Side-chain replacements in a minibinder against a predicted ester cyclase

The surface this binder covers is a stretch of beta strands with a loop at one side, on a predicted ester cyclase from Mucilaginibacter. Valine, isoleucine and tryptophan side chains make much of it hydrophobic, and acidic and basic residues lie alongside them.

The target sequence is: MTAQEELNKATVLRFNREVLENGSIDAINELIAPDFINYTAPPGTPNGPQGIIDFTINMMHKALTGISVKIHDQVIENDKVVTRKTIYGTHIGNFMGVAPSNEQVAINIIDIITVKNGQYTEHWSIRDAQDMINKSTKANNR

The starting binder, 65 residues long, is: MTEREIYKMALEKYFEIKARKQGVEPTSPKEAFKKLKMGKEEFEYLKELLEEYADVEFDEEDEYN

Co-folded model of the target and the binder:
């Protein structure tokens, strides 16, 4: 793995810790490029840096408490970092239209990040957050 | 685009990168999936995603062994 690829991996690890786990707006401003595009943003929602603020700060951190991220696997190729991870939290508020269950939930994610100059510039993801209740055995195996 | 179409696009991108990293030609997601090295947990998860979002069909010979 090249020195640049190591730095790109580190940028993604910082985002997962400081933004996803800790909800730091300062980290968003530091790690997300002004021209960032989420190619998998839900239709009708912002696909730029505001979309990250809306999802992480304005929804996830208000709806889940005790947030932790488990990274299962990563593939780093040049400016691309691919991460397979699970976000855990206790479901205490409205999240993606689902009323709070007061139980632990698991969100399985594959994401693909383009990193340039220590900042996120592009994002693709697959999330199964709609399958948050403990009825699905596949969510428990991630 | 629908949520389903969005996730299919992300799956295609995922397999493209994984294939290149392992020296596999990035053809279709199904062809890449058959050739890629992965653990059982990742295999079962990706198989479910391909069935759900990419309209891929698997049979008994496509099981993880």
């Amino acid at each position: 793995m090249t020195a640049q690829e190591e730095l790109n991996k580190a940028t993604v690890l910082r985002f997962n810790r400081e933004v996803l786990e800790n909800g730091s707006i300062d980290a968003i401003n530091e790690l997300i490029a002004p021209d960032f595009i989420n190619y998998t943003a839900p239709p009708g929602t912002p696909n730029g840096p505001q979309g990250i603020i809306d999802f992480t700060i304005n929804m996830m951190h208000k709806a889940l408490t005790g947030i932790s991220v488990k990274i299962h696997d990563q593939v780093i190729e040049n400016d691309k970092v691919v991460t397979r991870k699970t976000i855990y939290g206790t479901h205490i508020g409205n999240f993606m239209g689902v009323a709070p269950s007061n139980e632990q939930v698991a969100i399985n994610i594959i994401d693909i990040i383009t990193v340039k100059n220590g900042q996120y510039t592009e994002h693709w993801s697959i999330r199964d957050a709609q399958d948050m209740i403990n009825k699905s055995t596949k969510a428990n195996n991630r | 685009m629908t949520e389903r179409e969005i996730y299919k696009m992300a799956l295609e991108k995922y397999f493209e990168i994984k294939a290149r990293k392992q020296g596999v030609e990035p053809t279709s997601p199904k062809e890449a999936f058959k050739k890629l090295k992965m653990g059982k947990e990742e295999f079962e998860y990706l198989k479910e995603l391909l069935e759900e979002y990419a309209d891929v069909e698997f049979d008994e010979e496509d099981e993880y062994n």

Most of the contact comes from the binder's first helix, which runs from the target loop around T40 and P43, across target I126, I110 and V82, to the strand bearing V75 and E77. The binder's third helix meets target R84, N108, I110 and I126.

Each variant makes a single replacement in the parent sequence, meaning the best design so far, and is ranked against it. All the structures and changes in binding come from a computational model that assesses predicted interfaces, and none is measured.

What does Y14W do in the binder's first helix? The variant ranks far lower, and the parent sequence stays. Y14 rests against target V82 and I110, whereas with tryptophan the binder has no reliably predicted placement. Both side chains are aromatic, so a plausible reading is that the larger double ring does not fit the space between helix and strands.

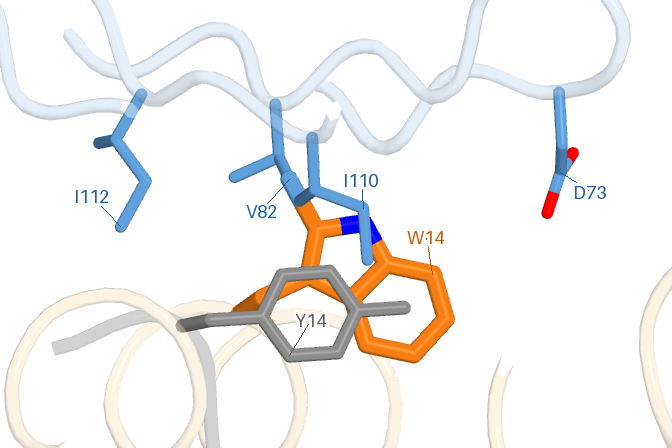
Y14W with target D73, V82, I110 and I112, showing the old side chain in gray, the new one in orange and target residues in blue. Here and below, any dashes link polar atoms that lie close in one sampled model; the text goes by what most predictions agree on, which may be fewer bonds.

How does I17D fare, one turn along the same helix? It is predicted to destabilize the complex severely. Binder I17 lies against target K80 and V82, and the aspartate variant gives no trustworthy pose from which to read contacts. Although a negative charge might seem to suit a nearby lysine, much of lysine's side chain is hydrocarbon. Isoleucine probably covers that stem and the valine, a setting where aspartate would pay heavily for shedding water.

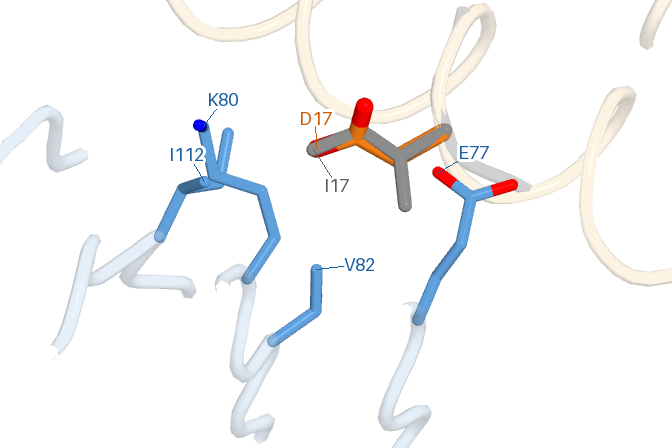
I17D, with the variant laid onto the parent's pose, beside target E77, K80, V82 and I112.

What follows from Y45V in the third helix? Predicted affinity falls sharply. Binder Y45 contacts target N108 and I110, and with valine the docking becomes uncertain. Valine is hydrophobic, but it likely lacks the reach of the tyrosine ring, and its branching close to the backbone is not ideal in a helix.

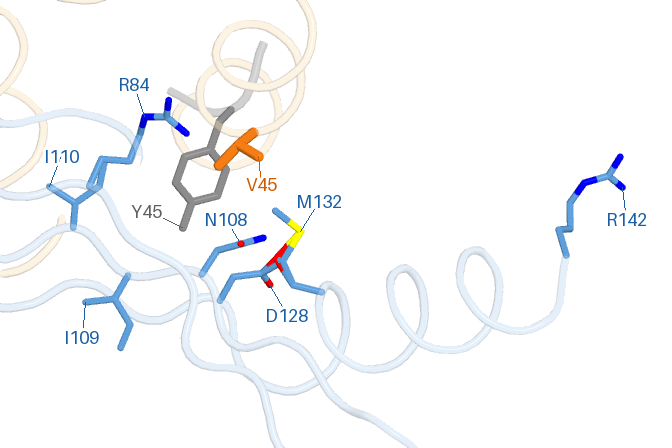
Y45V among target residues including R84, N108, I109 and I110.

Does the shape change in L11I matter to the first helix? This replacement is predicted to be neutral, and the parent keeps leucine. Both isomers touch target I126, which suggests that either shape supplies the hydrophobic contact. Binder K21 also gains a contact with target E77, with no evident effect on the ranking.

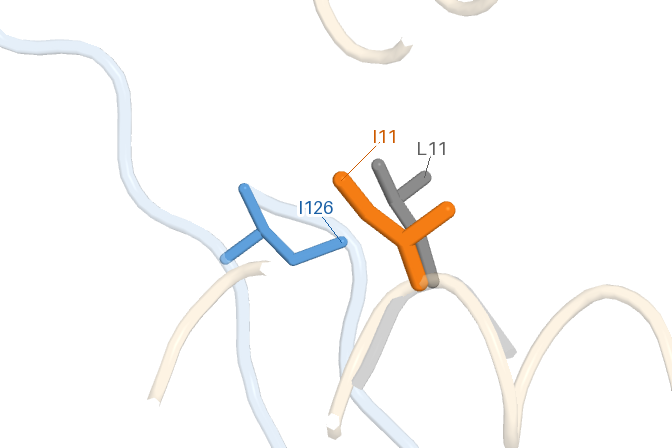
L11I next to target I126.

What about S28T, in the loop leading into the binder's second helix? It ranks higher and becomes the new parent sequence. Neither serine nor threonine makes a persistent contact with the target, so the interface does not explain the gain. Threonine keeps the hydroxyl and adds a methyl group, which could influence how the loop settles.

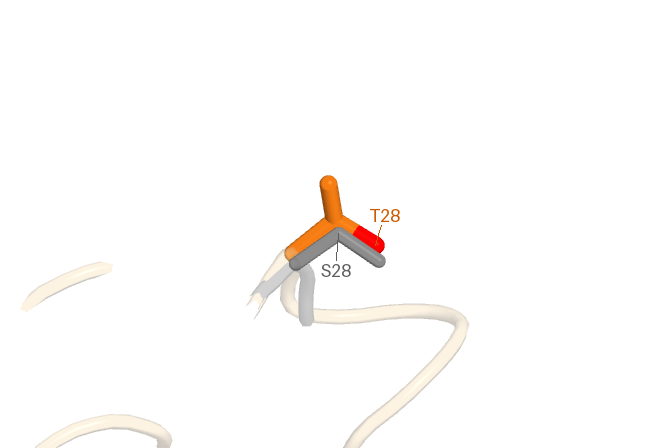
S28T, with no target residue near enough to be drawn.

What happens when E42Q removes a charge from the third helix? The change is predicted to be strongly deleterious and is dropped. Binder E42 lies against target R84 and close to the like-charged D73, while the glutamine variant cannot be placed with confidence. Any relief from repulsion by D73 may be outweighed by losing a negative charge near the positive arginine, although the parent shows no salt bridge there.

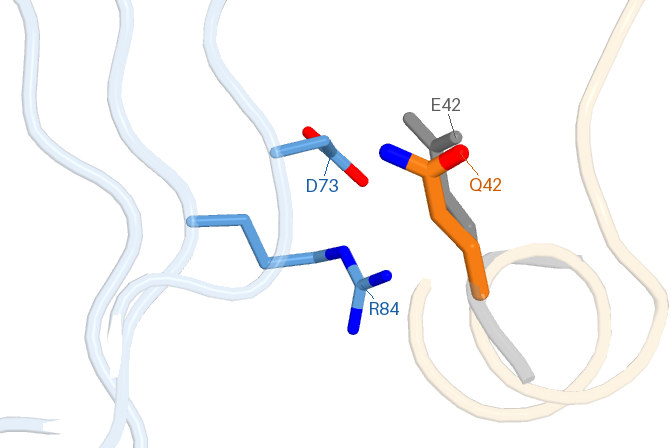
E42Q, with the variant superimposed on the parent's pose, near target D73 and R84.

How does the first helix respond to Y7W? Predicted affinity falls, so tyrosine stays. Binder Y7 sits against target I126 and R127 and forms a hydrogen bond to the backbone of R127. Tryptophan touches the same residues without that bond, and binder I17 loses a contact with target E77. These losses may contribute, but so may the difficulty of seating a bulkier ring.

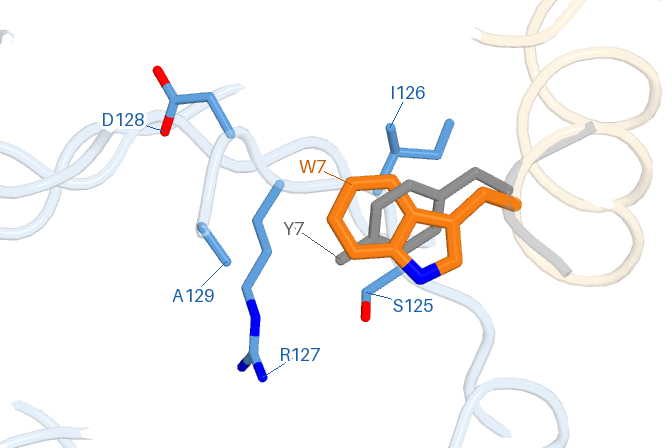
Y7W alongside target S125, I126, R127, D128 and A129.

Where does Y53G, which removes a whole side chain from the third helix, rank? It comes out about level with the parent sequence and is not carried forward. Binder Y53 only grazes target I126, and glycine has no lasting contact, so the ring appears to add little to the interface. Elsewhere, binder Y14 gains a contact with target I126, while Y7 loses its hydrogen bond to target R127 and I17 its contact with target E77. The same losses accompany Y7W, which cautions against blaming them alone for that result.

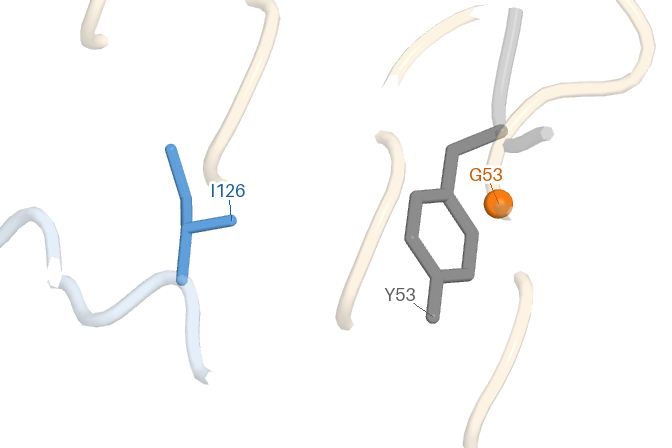
Y53G near target I126.

What does E42A do at the third helix's position beside target D73 and R84? It is predicted to destabilize the complex, and glutamate remains. Alanine removes the like-charge pairing with D73 but only brushes R84, where glutamate makes fuller contact. Both uncharged replacements rank lower, consistent with a useful role for the negative charge. The contacts do not explain why alanine costs less than glutamine.

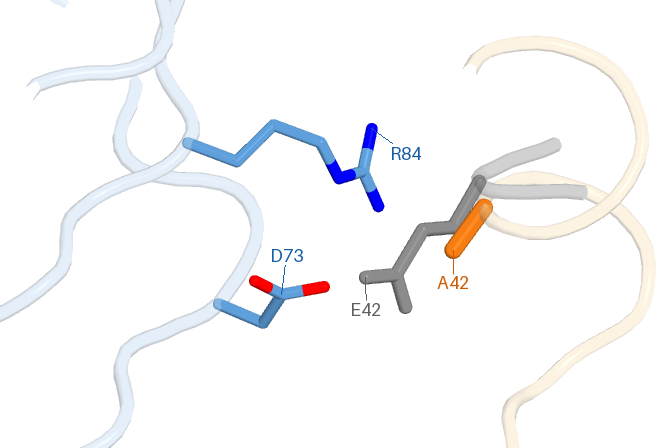
E42A with target D73 and R84.

Does trading one positive side chain for another with R4K make a difference? Predicted affinity rises, and K4 joins T28 in the parent sequence. This position is near the start of the first helix, where neither arginine nor lysine engages the target steadily. The charge is unchanged, and the contacts offer no reason for the preference.

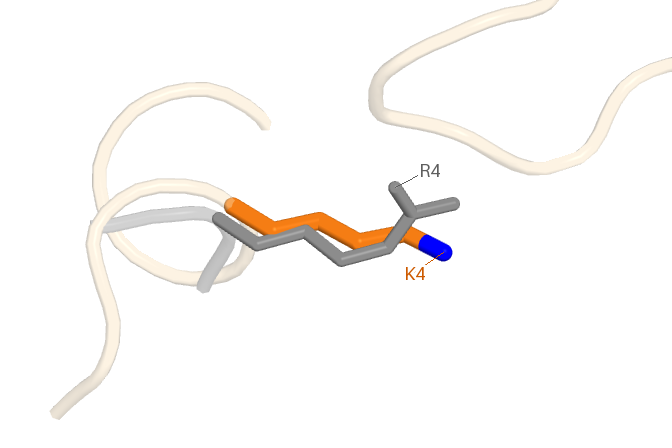
R4K in close-up, with no target residue within drawing distance.

What is the effect of P29M in the second helix? It is predicted to be beneficial and is carried forward. Neither residue has a consistent partner on the target, so any explanation is indirect. Replacing proline frees the backbone from its ring and restores an amide hydrogen, which might change how this part of the binder folds.

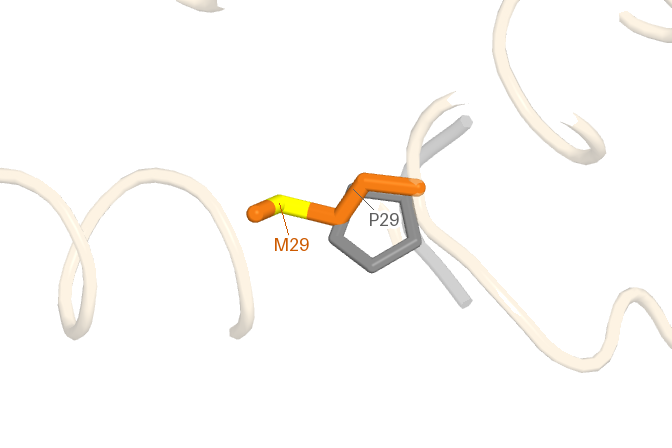
P29M, shown without target residues because none lies close enough.

How does I6W fare where the first helix meets the target loop? It ranks far lower, and isoleucine is retained. Binder I6 touches target T40 and P43, and tryptophan keeps both while adding A41 and P42. However, binder M9 loses its contact with target Y39, and binder A10 its contact with target S125. The large ring may wedge the helix out of position, gaining local contact at its neighbours' expense.

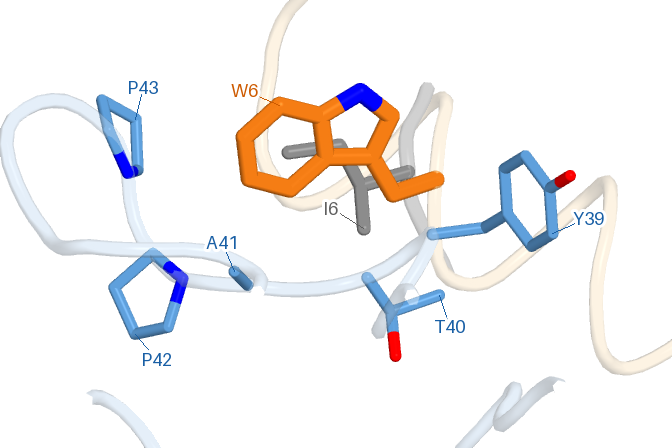
I6W against target Y39, T40, A41, P42 and P43.

What comes of reversing a charge with K21D, at the other end of that helix? Predicted affinity drops steeply. Binder K21 lies on target V75 and forms a hydrogen bond to the backbone of I76, whereas the aspartate variant has no dependable pose. Aspartate is probably too short to reproduce those contacts, and it brings negative charge toward target E77.

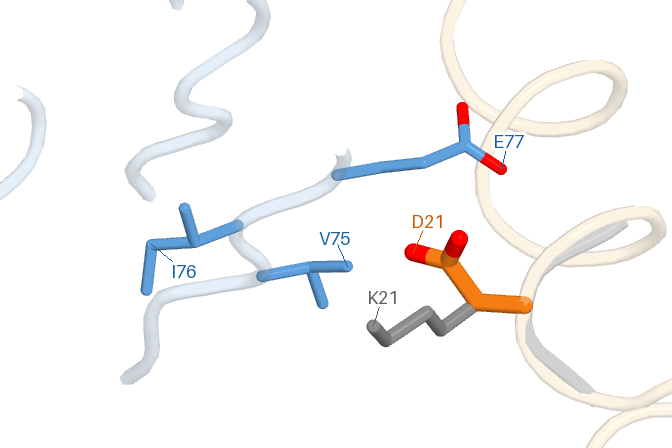
K21D, with the variant overlaid on the parent's pose, beside target V75, I76 and E77.

And what of E41R, a reversal in the opposite direction on the third helix? The ranking is essentially unchanged, so the parent sequence stands. Binder E41 makes only glancing contact with target H72 and R84, and arginine ends up near the similarly charged target K70. Binder E48 gains a salt bridge with target R142, while binder E52 comes close to another acid, target D131. The attraction and repulsions may roughly cancel.

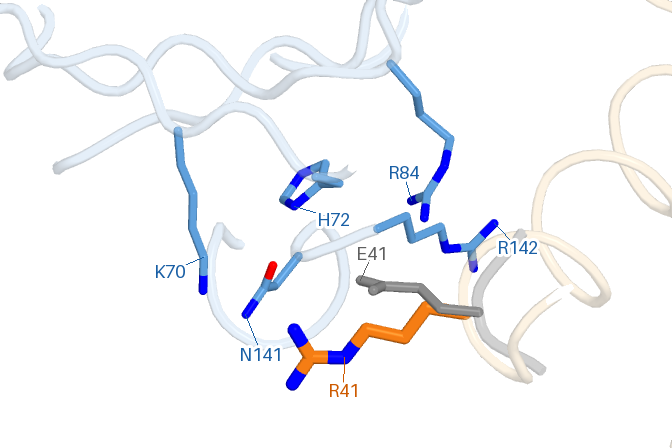
E41R with target K70, H72, R84, N141 and R142.

What does shortening a third-helix side chain with L46V do? It is predicted to stabilize the complex, and V46 enters the parent sequence. Leucine and valine both make only marginal contact with target I110, and binder I17 loses its contact with target E77. Neither observation accounts for the gain, though a smaller side chain might let the binder's helices settle differently.

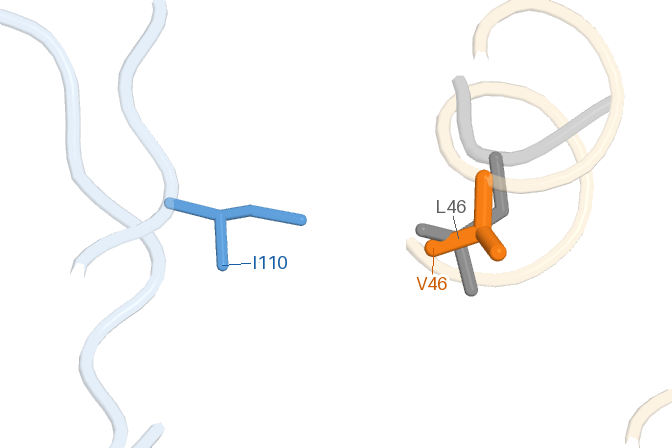
L46V near target I110.

How does K21D behave in the first helix now that V46 is present? It is again predicted to be strongly deleterious, and lysine stays. In this parent, K21 touches target V75 and E77 and still bonds to the backbone of I76, while aspartate once more leaves the binder's placement unresolved. The same result in both backgrounds supports the inference that a short, acidic side chain suits this strand poorly.

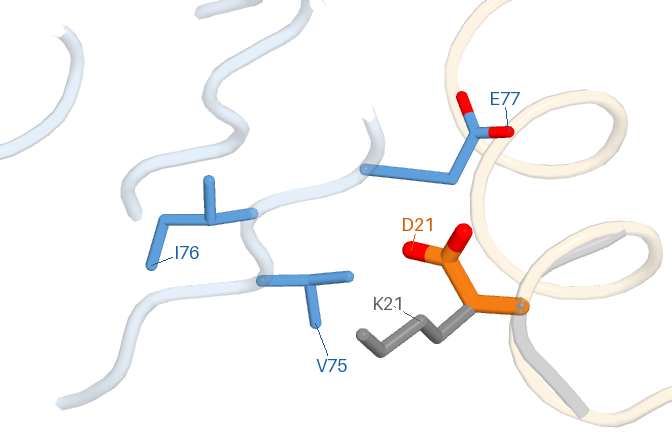
K21D, with the variant laid onto the pose of the V46 parent, beside target V75, I76 and E77.

The best design overall carries R4K, S28T, P29M and L46V. It ranks far higher than the start, and its interface is predicted with confidence.

Its sequence is: MTEKEIYKMALEKYFEIKARKQGVEPTTMKEAFKKLKMGKEEFEYVKELLEEYADVEFDEEDEYN

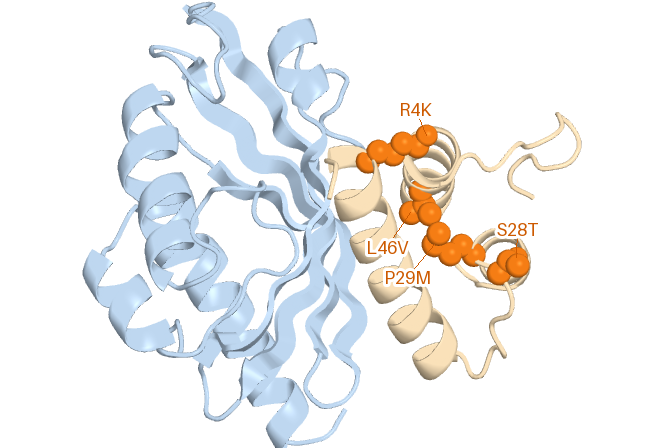
The whole final complex, with the target in pale blue, the binder in pale orange and the side chains that differ from the start as orange spheres.

For this target, the predictions favor a helix that lays closely fitted nonpolar side chains across the strands and the adjoining loop. Binder I6 meets target T40 and P43, Y7 and A10 meet S125 and I126, Y14 covers V82 and I110, and I17 covers K80 and V82. Tyrosine is preferred to tryptophan at 7 and 14, while either leucine or isoleucine serves at 11. From the third helix, Y45 reaches target I110 and N108, forming a hydrogen bond to the latter's backbone in the final design. Binder M9, K13 and L49 add further packing, though no variant tests them.

Among the charged residues, the predictions favor a long, positive lysine at binder position 21, next to the salt bridge between binder R20 and target E77, and a glutamate at 42 beside target R84. They disfavor tryptophan at 6, 7 or 14, aspartate at 17 or 21, glutamine or alanine at 42, and a short valine at 45. The predicted gains all come from positions with little or no target contact, so the favored design keeps the main interface side chains and surrounds them with K4, T28, M29 and V46.